# Mutating an antibody Fv against a 2Fe-2S ferredoxin

The surface covered by the antibody consisted mostly of loops, bordered by short stretches of strand, on a 2Fe-2S ferredoxin from Myxococcia. It offered exposed backbone, histidines, arginines and nonpolar side chains. Computation, rather than experiment, supplied every structure and binding outcome described here.

Target sequence: MQCCVGTGGFMSWQRIEMAKEGENAAPGPPLAPGEKRAVRVGDQELLVLRLGDEYFAVSNRCTHAAWPLTNEPVDGMEIVCTLHGARFDVRDGCPTGGPASKPLASYPIELRDEQLYVRF

Starting antibody: VH: QVQLVQSGAEVKKPGSSVKVSCKASGGTFSNYRRHWVRQAPGQGLEWMGGILPSIGKTDYNQRFKGRVTITADESTSTAYMELSSLRSEDTAVYYCARWVFSTDDDYDFGYWGQGTLVTVSS VL: DIVMTQTPLSLSVTPGQPASISCRSSQSLEYDEIGSLLHWYLQKPGQSPQLLIYFASNRASGVPDRFSGSGSGTDFTLKISRVEAEDVGVYYCMQETPPSVTFGQGTKLEIK

Numbering is sequential along each chain. Antibody residues are marked heavy or light, and unmarked residues belong to the target.

Initially, the heavy chain lay across His64, His84 and Pro99, while the light chain gathered around Trp67 and Leu83 and reached Arg61. This design was the first baseline, the best so far against which each mutant was compared.

## Heavy phenylalanine 101 to leucine; light aspartate 32 to glutamate

This pair gave a predicted gain and became the baseline. In CDR-L1, light Glu32 kept a backbone hydrogen bond to Arg61 and added a salt bridge, plausibly through its longer reach. In CDR-H3, heavy Leu101 gave up the phenylalanine's packing against His84. Neither mutation was tested alone.

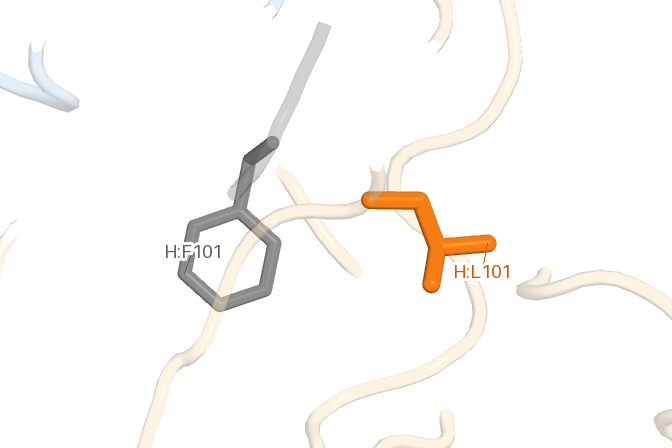
Heavy phenylalanine 101 to leucine, old binder overlaid on the new pose, with the old side chain gray and the new orange; target residues, blue elsewhere, are too distant to appear. Throughout, dashed lines are the polar contacts of just the one model drawn; the discussion ignores those that don't recur across predictions.

## Heavy threonine 58 to isoleucine, valine 100 to aspartate and tyrosine 107 to threonine

The modelled interface improved, and all three mutations were kept. Heavy Asp100 lay against His84 and Pro99 as valine had, and its backbone now hydrogen-bonded to His64. Neighbouring heavy Leu101 and heavy Ser102 gained hydrogen bonds too, suggesting a better-seated CDR-H3. Heavy Thr107 lost the tyrosine's contact with His64, while heavy position 58, in CDR-H2, made no lasting contact in either form.

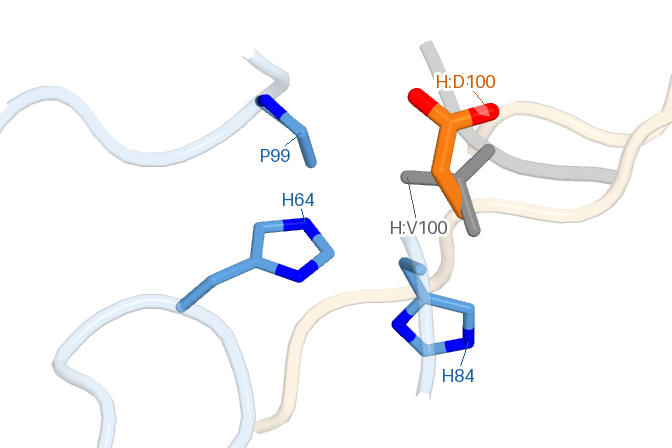
Heavy valine 100 to aspartate, with His64, His84 and Pro99.

## Heavy phenylalanine 109 to glutamate and glycine 110 to aspartate; light proline 99 to serine

Predicted affinity increased greatly, making this mutant the baseline. None of these CDR-H3 and CDR-L3 positions consistently touched the target before or after. Elsewhere, heavy Arg33 moved a hydrogen bond from the backbone of Thr82 to that of Leu83, light Pro98 gained packing against Thr82, and some other hydrogen bonds disappeared. The contacts did not explain so large a gain; altered loop conformation might.

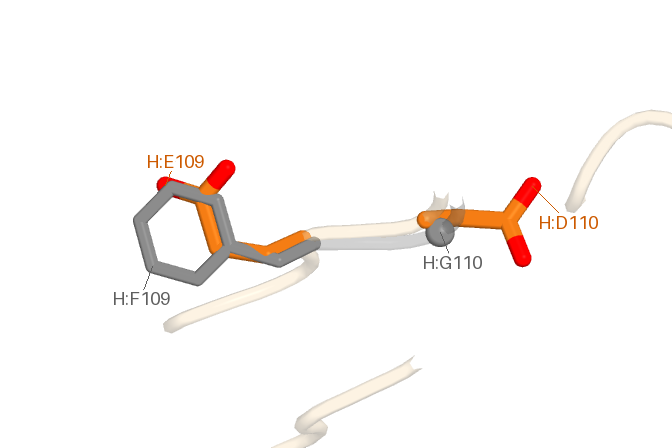
Heavy phenylalanine 109 to glutamate and glycine 110 to aspartate, with no target residue near enough to draw.

## Heavy serine 54 to tryptophan and lysine 57 to asparagine

A large predicted loss left the baseline unchanged. In CDR-H2, heavy Trp54 covered Glu78, Val80 and Arg87, where serine had only grazed Arg87, and heavy Asn57 preserved contact with Thr82. However, heavy Arg33 released Leu83 and His84, so the added bulk may have disturbed the neighbouring loop's fit.

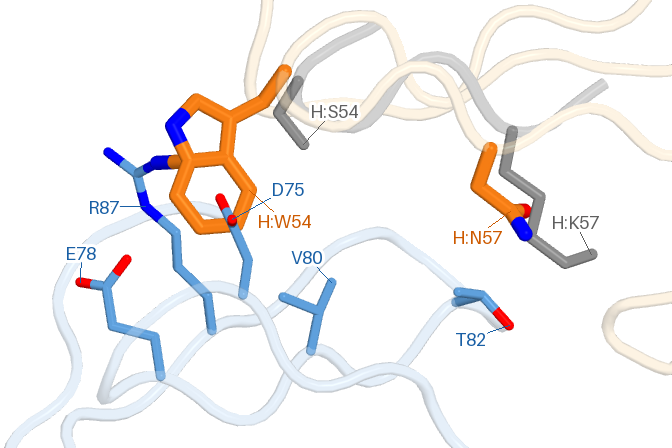
Heavy serine 54 to tryptophan and lysine 57 to asparagine, with Glu78, Val80, Thr82 and Arg87.

## Heavy leucine 101 to phenylalanine; light glutamate 33 to glycine

Predicted affinity was essentially unchanged, and neither mutation was retained. Heavy Phe101, like leucine, only brushed the target. Light Gly33 lost the glutamate's packing against Arg61, and light Glu32 lost its salt bridge there. Either these contacts were dispensable, or new packing between heavy Asp104 and Lys102 compensated.

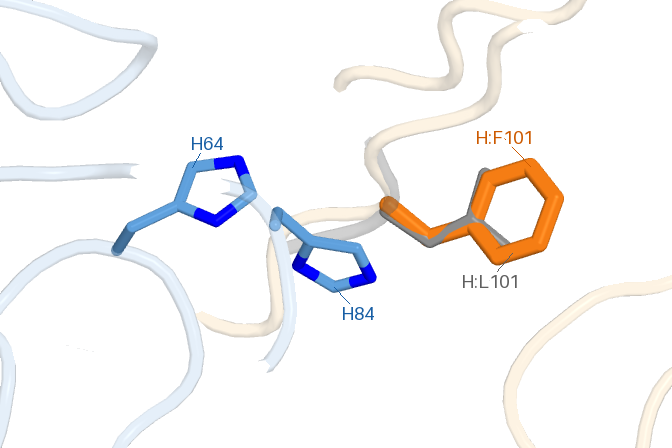
Heavy leucine 101 to phenylalanine, with His64 and His84.

## Heavy tryptophan 99 to arginine and aspartate 100 to threonine

The modelled interface deteriorated, so the baseline stood. Both CDR-H3 positions kept their contacts, but light Glu96 lost its hydrogen bond and packing with His84. Making the loop more positive may have disturbed that nearby glutamate.

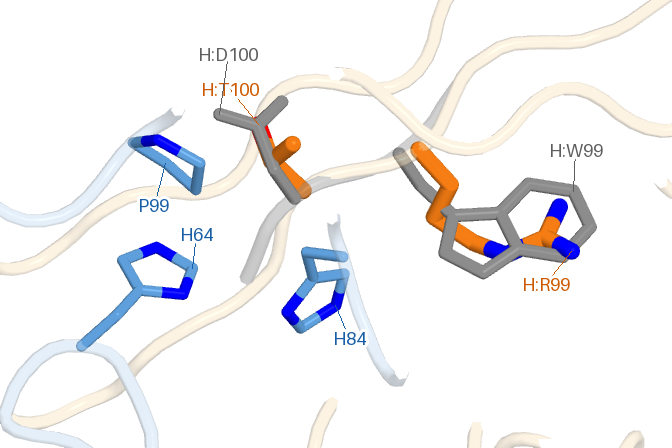
Heavy tryptophan 99 to arginine and aspartate 100 to threonine, with His64, His84 and Pro99.

## Heavy arginine 33 to glycine, leucine 101 to aspartate and serine 102 to alanine

This mutant was discarded after a sharp decrease in predicted affinity. In CDR-H1, heavy Gly33 retained none of the arginine's contacts with Leu83 and His84. Heavy Ala102 still touched His64 but, lacking a hydroxyl, lost the hydrogen bond to its backbone. Heavy Asp101 remained marginal. Either lost attachment could have contributed.

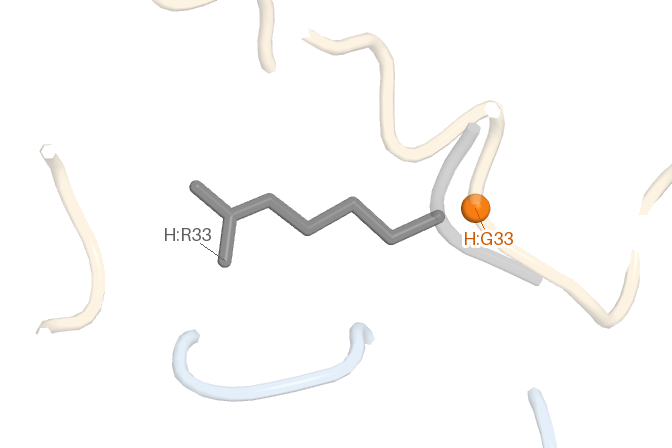
Heavy arginine 33 to glycine, old binder overlaid on the new pose, with no target residue within drawing range.

## Heavy isoleucine 55 to lysine and leucine 101 to glutamine; light proline 98 to valine

The predicted loss was large, and the baseline remained. Heavy Ile55 in CDR-H2 had spanned Pro73, Asp75 and Val80, whereas lysine reached only Pro73, suggesting that a branched nonpolar side chain fitted better. Light Val98 kept Trp67 and Leu83 but lost Thr82. Heavy Gln101 stayed peripheral, while heavy Arg33 disengaged from Leu83 and His84.

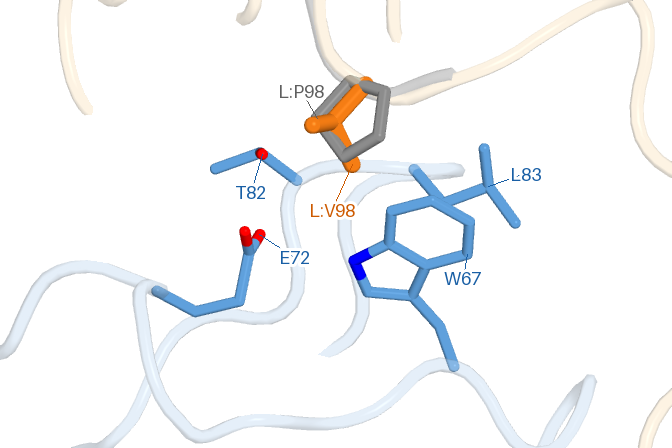
Light proline 98 to valine, with Trp67, Glu72, Thr82 and Leu83.

## Heavy aspartate 100 to valine; light glutamate 33 to aspartate

Predicted affinity decreased markedly, and the pair was dropped. Heavy Val100 kept Pro99 but exchanged His84 for His64. The shorter light Asp33 formed a salt bridge with Arg61 while light Glu32 lost its own, and it also sat near Glu45. Charge repulsion and reduced packing around His84 were both plausible causes.

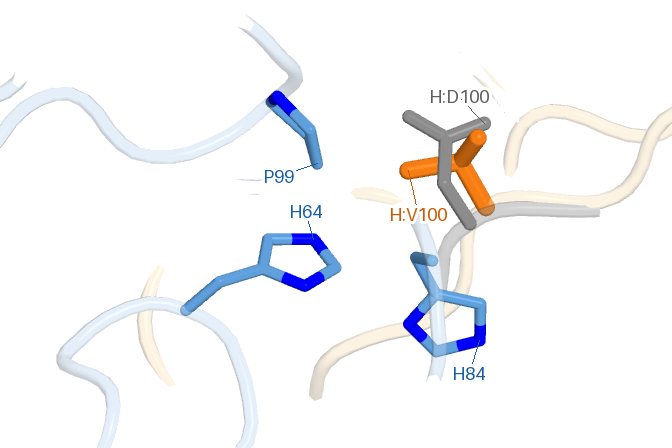
Heavy aspartate 100 to valine, with His64, His84 and Pro99.

## Heavy tyrosine 32 to glutamine, tryptophan 99 to histidine and serine 102 to threonine

The modelled interface deteriorated severely, and nothing was carried forward. The ring of heavy Tyr32 in CDR-H1 had offered a flat partner for Gly98 and Pro99, and glutamine lost that packing. Heavy His99 gained a backbone hydrogen bond to His84 as heavy Arg33 lost its own. Heavy Thr102 preserved the serine's contacts, making it a less likely cause.

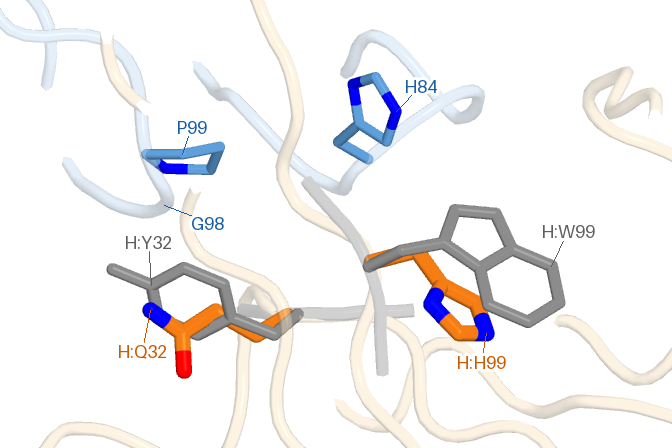
Heavy tyrosine 32 to glutamine and tryptophan 99 to histidine, with His84, Gly98 and Pro99.

## Heavy arginine 33 to serine, leucine 52 to tyrosine and isoleucine 55 to alanine

Together these produced a large predicted loss and were rejected. Heavy Ser33 no longer held Leu83 or His84. In CDR-H2, heavy Tyr52 met His84 instead of Thr82 and Gly85, while heavy Ala55 appeared too small to span Pro73, Asp75 and Val80. New hydrogen bonds from heavy Asn31 and heavy Ser54 evidently did not compensate.

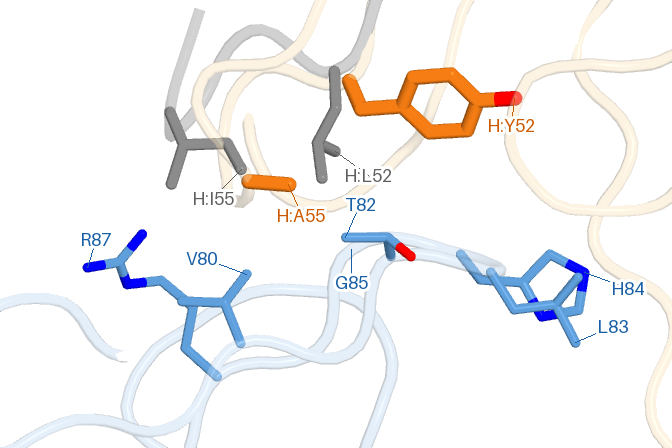
Heavy leucine 52 to tyrosine and isoleucine 55 to alanine, old binder overlaid on the new pose, with Val80, Thr82, His84 and Gly85.

## Heavy arginine 33 to lysine; light tyrosine 31 to leucine

The modelled interface held roughly level, so the baseline was retained. Heavy Lys33 replaced the arginine's contacts with a hydrogen bond to the Thr82 backbone, suggesting that another long, positive donor could serve this loop. In CDR-L1, light Leu31 rested against Trp67 as tyrosine had.

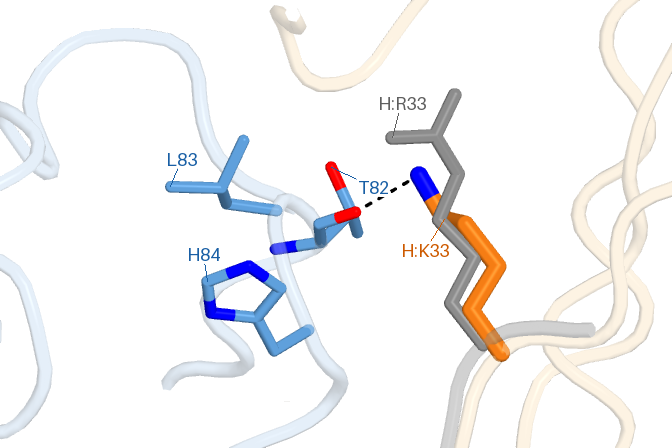
Heavy arginine 33 to lysine, with Thr82, Leu83 and His84.

## Heavy serine 102 to aspartate; light proline 98 to tyrosine

A steep decrease in predicted affinity excluded this mutant. Heavy Ser102 had hydrogen-bonded to the His64 backbone, and light Pro98 had nestled among Trp67, Thr82 and Leu83. The mutant could not be placed reliably on the target, so its contacts offered no explanation.

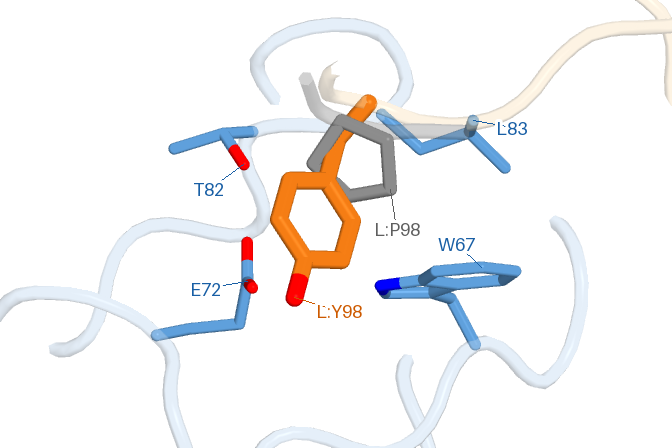
Light proline 98 to tyrosine, with Trp67, Glu72, Thr82 and Leu83.

## Light threonine 97 to serine and proline 98 to tyrosine

These CDR-L3 mutations brought a large predicted loss and were not kept. Light Tyr98 retained only Trp67, light Ser97 lost a glancing contact with Leu83, and heavy Arg33 lost its hydrogen bond to that residue. Both mutants containing light Tyr98 fared poorly, suggesting that the ring was too bulky, although it was never tested alone.

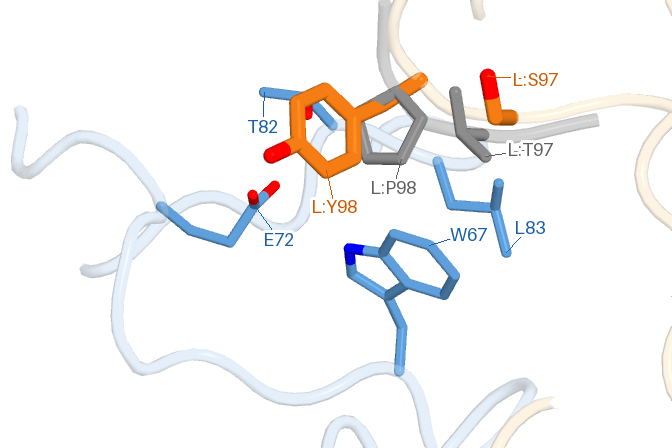
Light threonine 97 to serine and proline 98 to tyrosine, with Trp67, Glu72, Thr82 and Leu83.

## The resulting design and the target's preferences

The third mutant was best overall, with a large predicted gain over the start. It carried heavy Ile58, Asp100, Leu101, Thr107, Glu109 and Asp110, together with light Glu32 and Ser99.

Final antibody: VH: QVQLVQSGAEVKKPGSSVKVSCKASGGTFSNYRRHWVRQAPGQGLEWMGGILPSIGKIDYNQRFKGRVTITADESTSTAYMELSSLRSEDTAVYYCARWDLSTDDDTDEDYWGQGTLVTVSS VL: DIVMTQTPLSLSVTPGQPASISCRSSQSLEYEEIGSLLHWYLQKPGQSPQLLIYFASNRASGVPDRFSGSGSGTDFTLKISRVEAEDVGVYYCMQETPSSVTFGQGTKLEIK

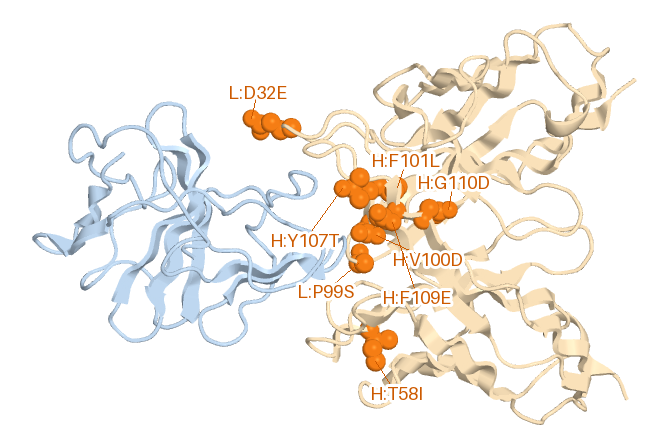
The final complex, with the target pale blue, the antibody pale orange and mutated side chains as orange spheres.

The predictions favored polar partners for the target's loops: a long, positive side chain at heavy 33 for the backbone from Thr82 to His84, a small hydroxyl at heavy 102 for His64, and heavy Asp100 and light Glu96 beside His84. Light Glu32 paired with Arg40 and Arg61, although one mutant tolerated losing the latter bridge.

For packing, they favored an aromatic ring at heavy 32 over Gly98 and Pro99, aliphatic residues at heavy 52 and 55, compact proline at light 98, and tyrosine or leucine at light 31 against Trp67. Heavy Glu109, heavy Asp110 and light Ser99 helped as a group without steady contacts of their own.

The predictions disfavored mutants with small residues at heavy 33, lysine or alanine at heavy 55, aspartate at light 33, or bulky aromatics at heavy 52, heavy 54 or light 98. Because mutations always came in groups, each single-position preference remained an inference.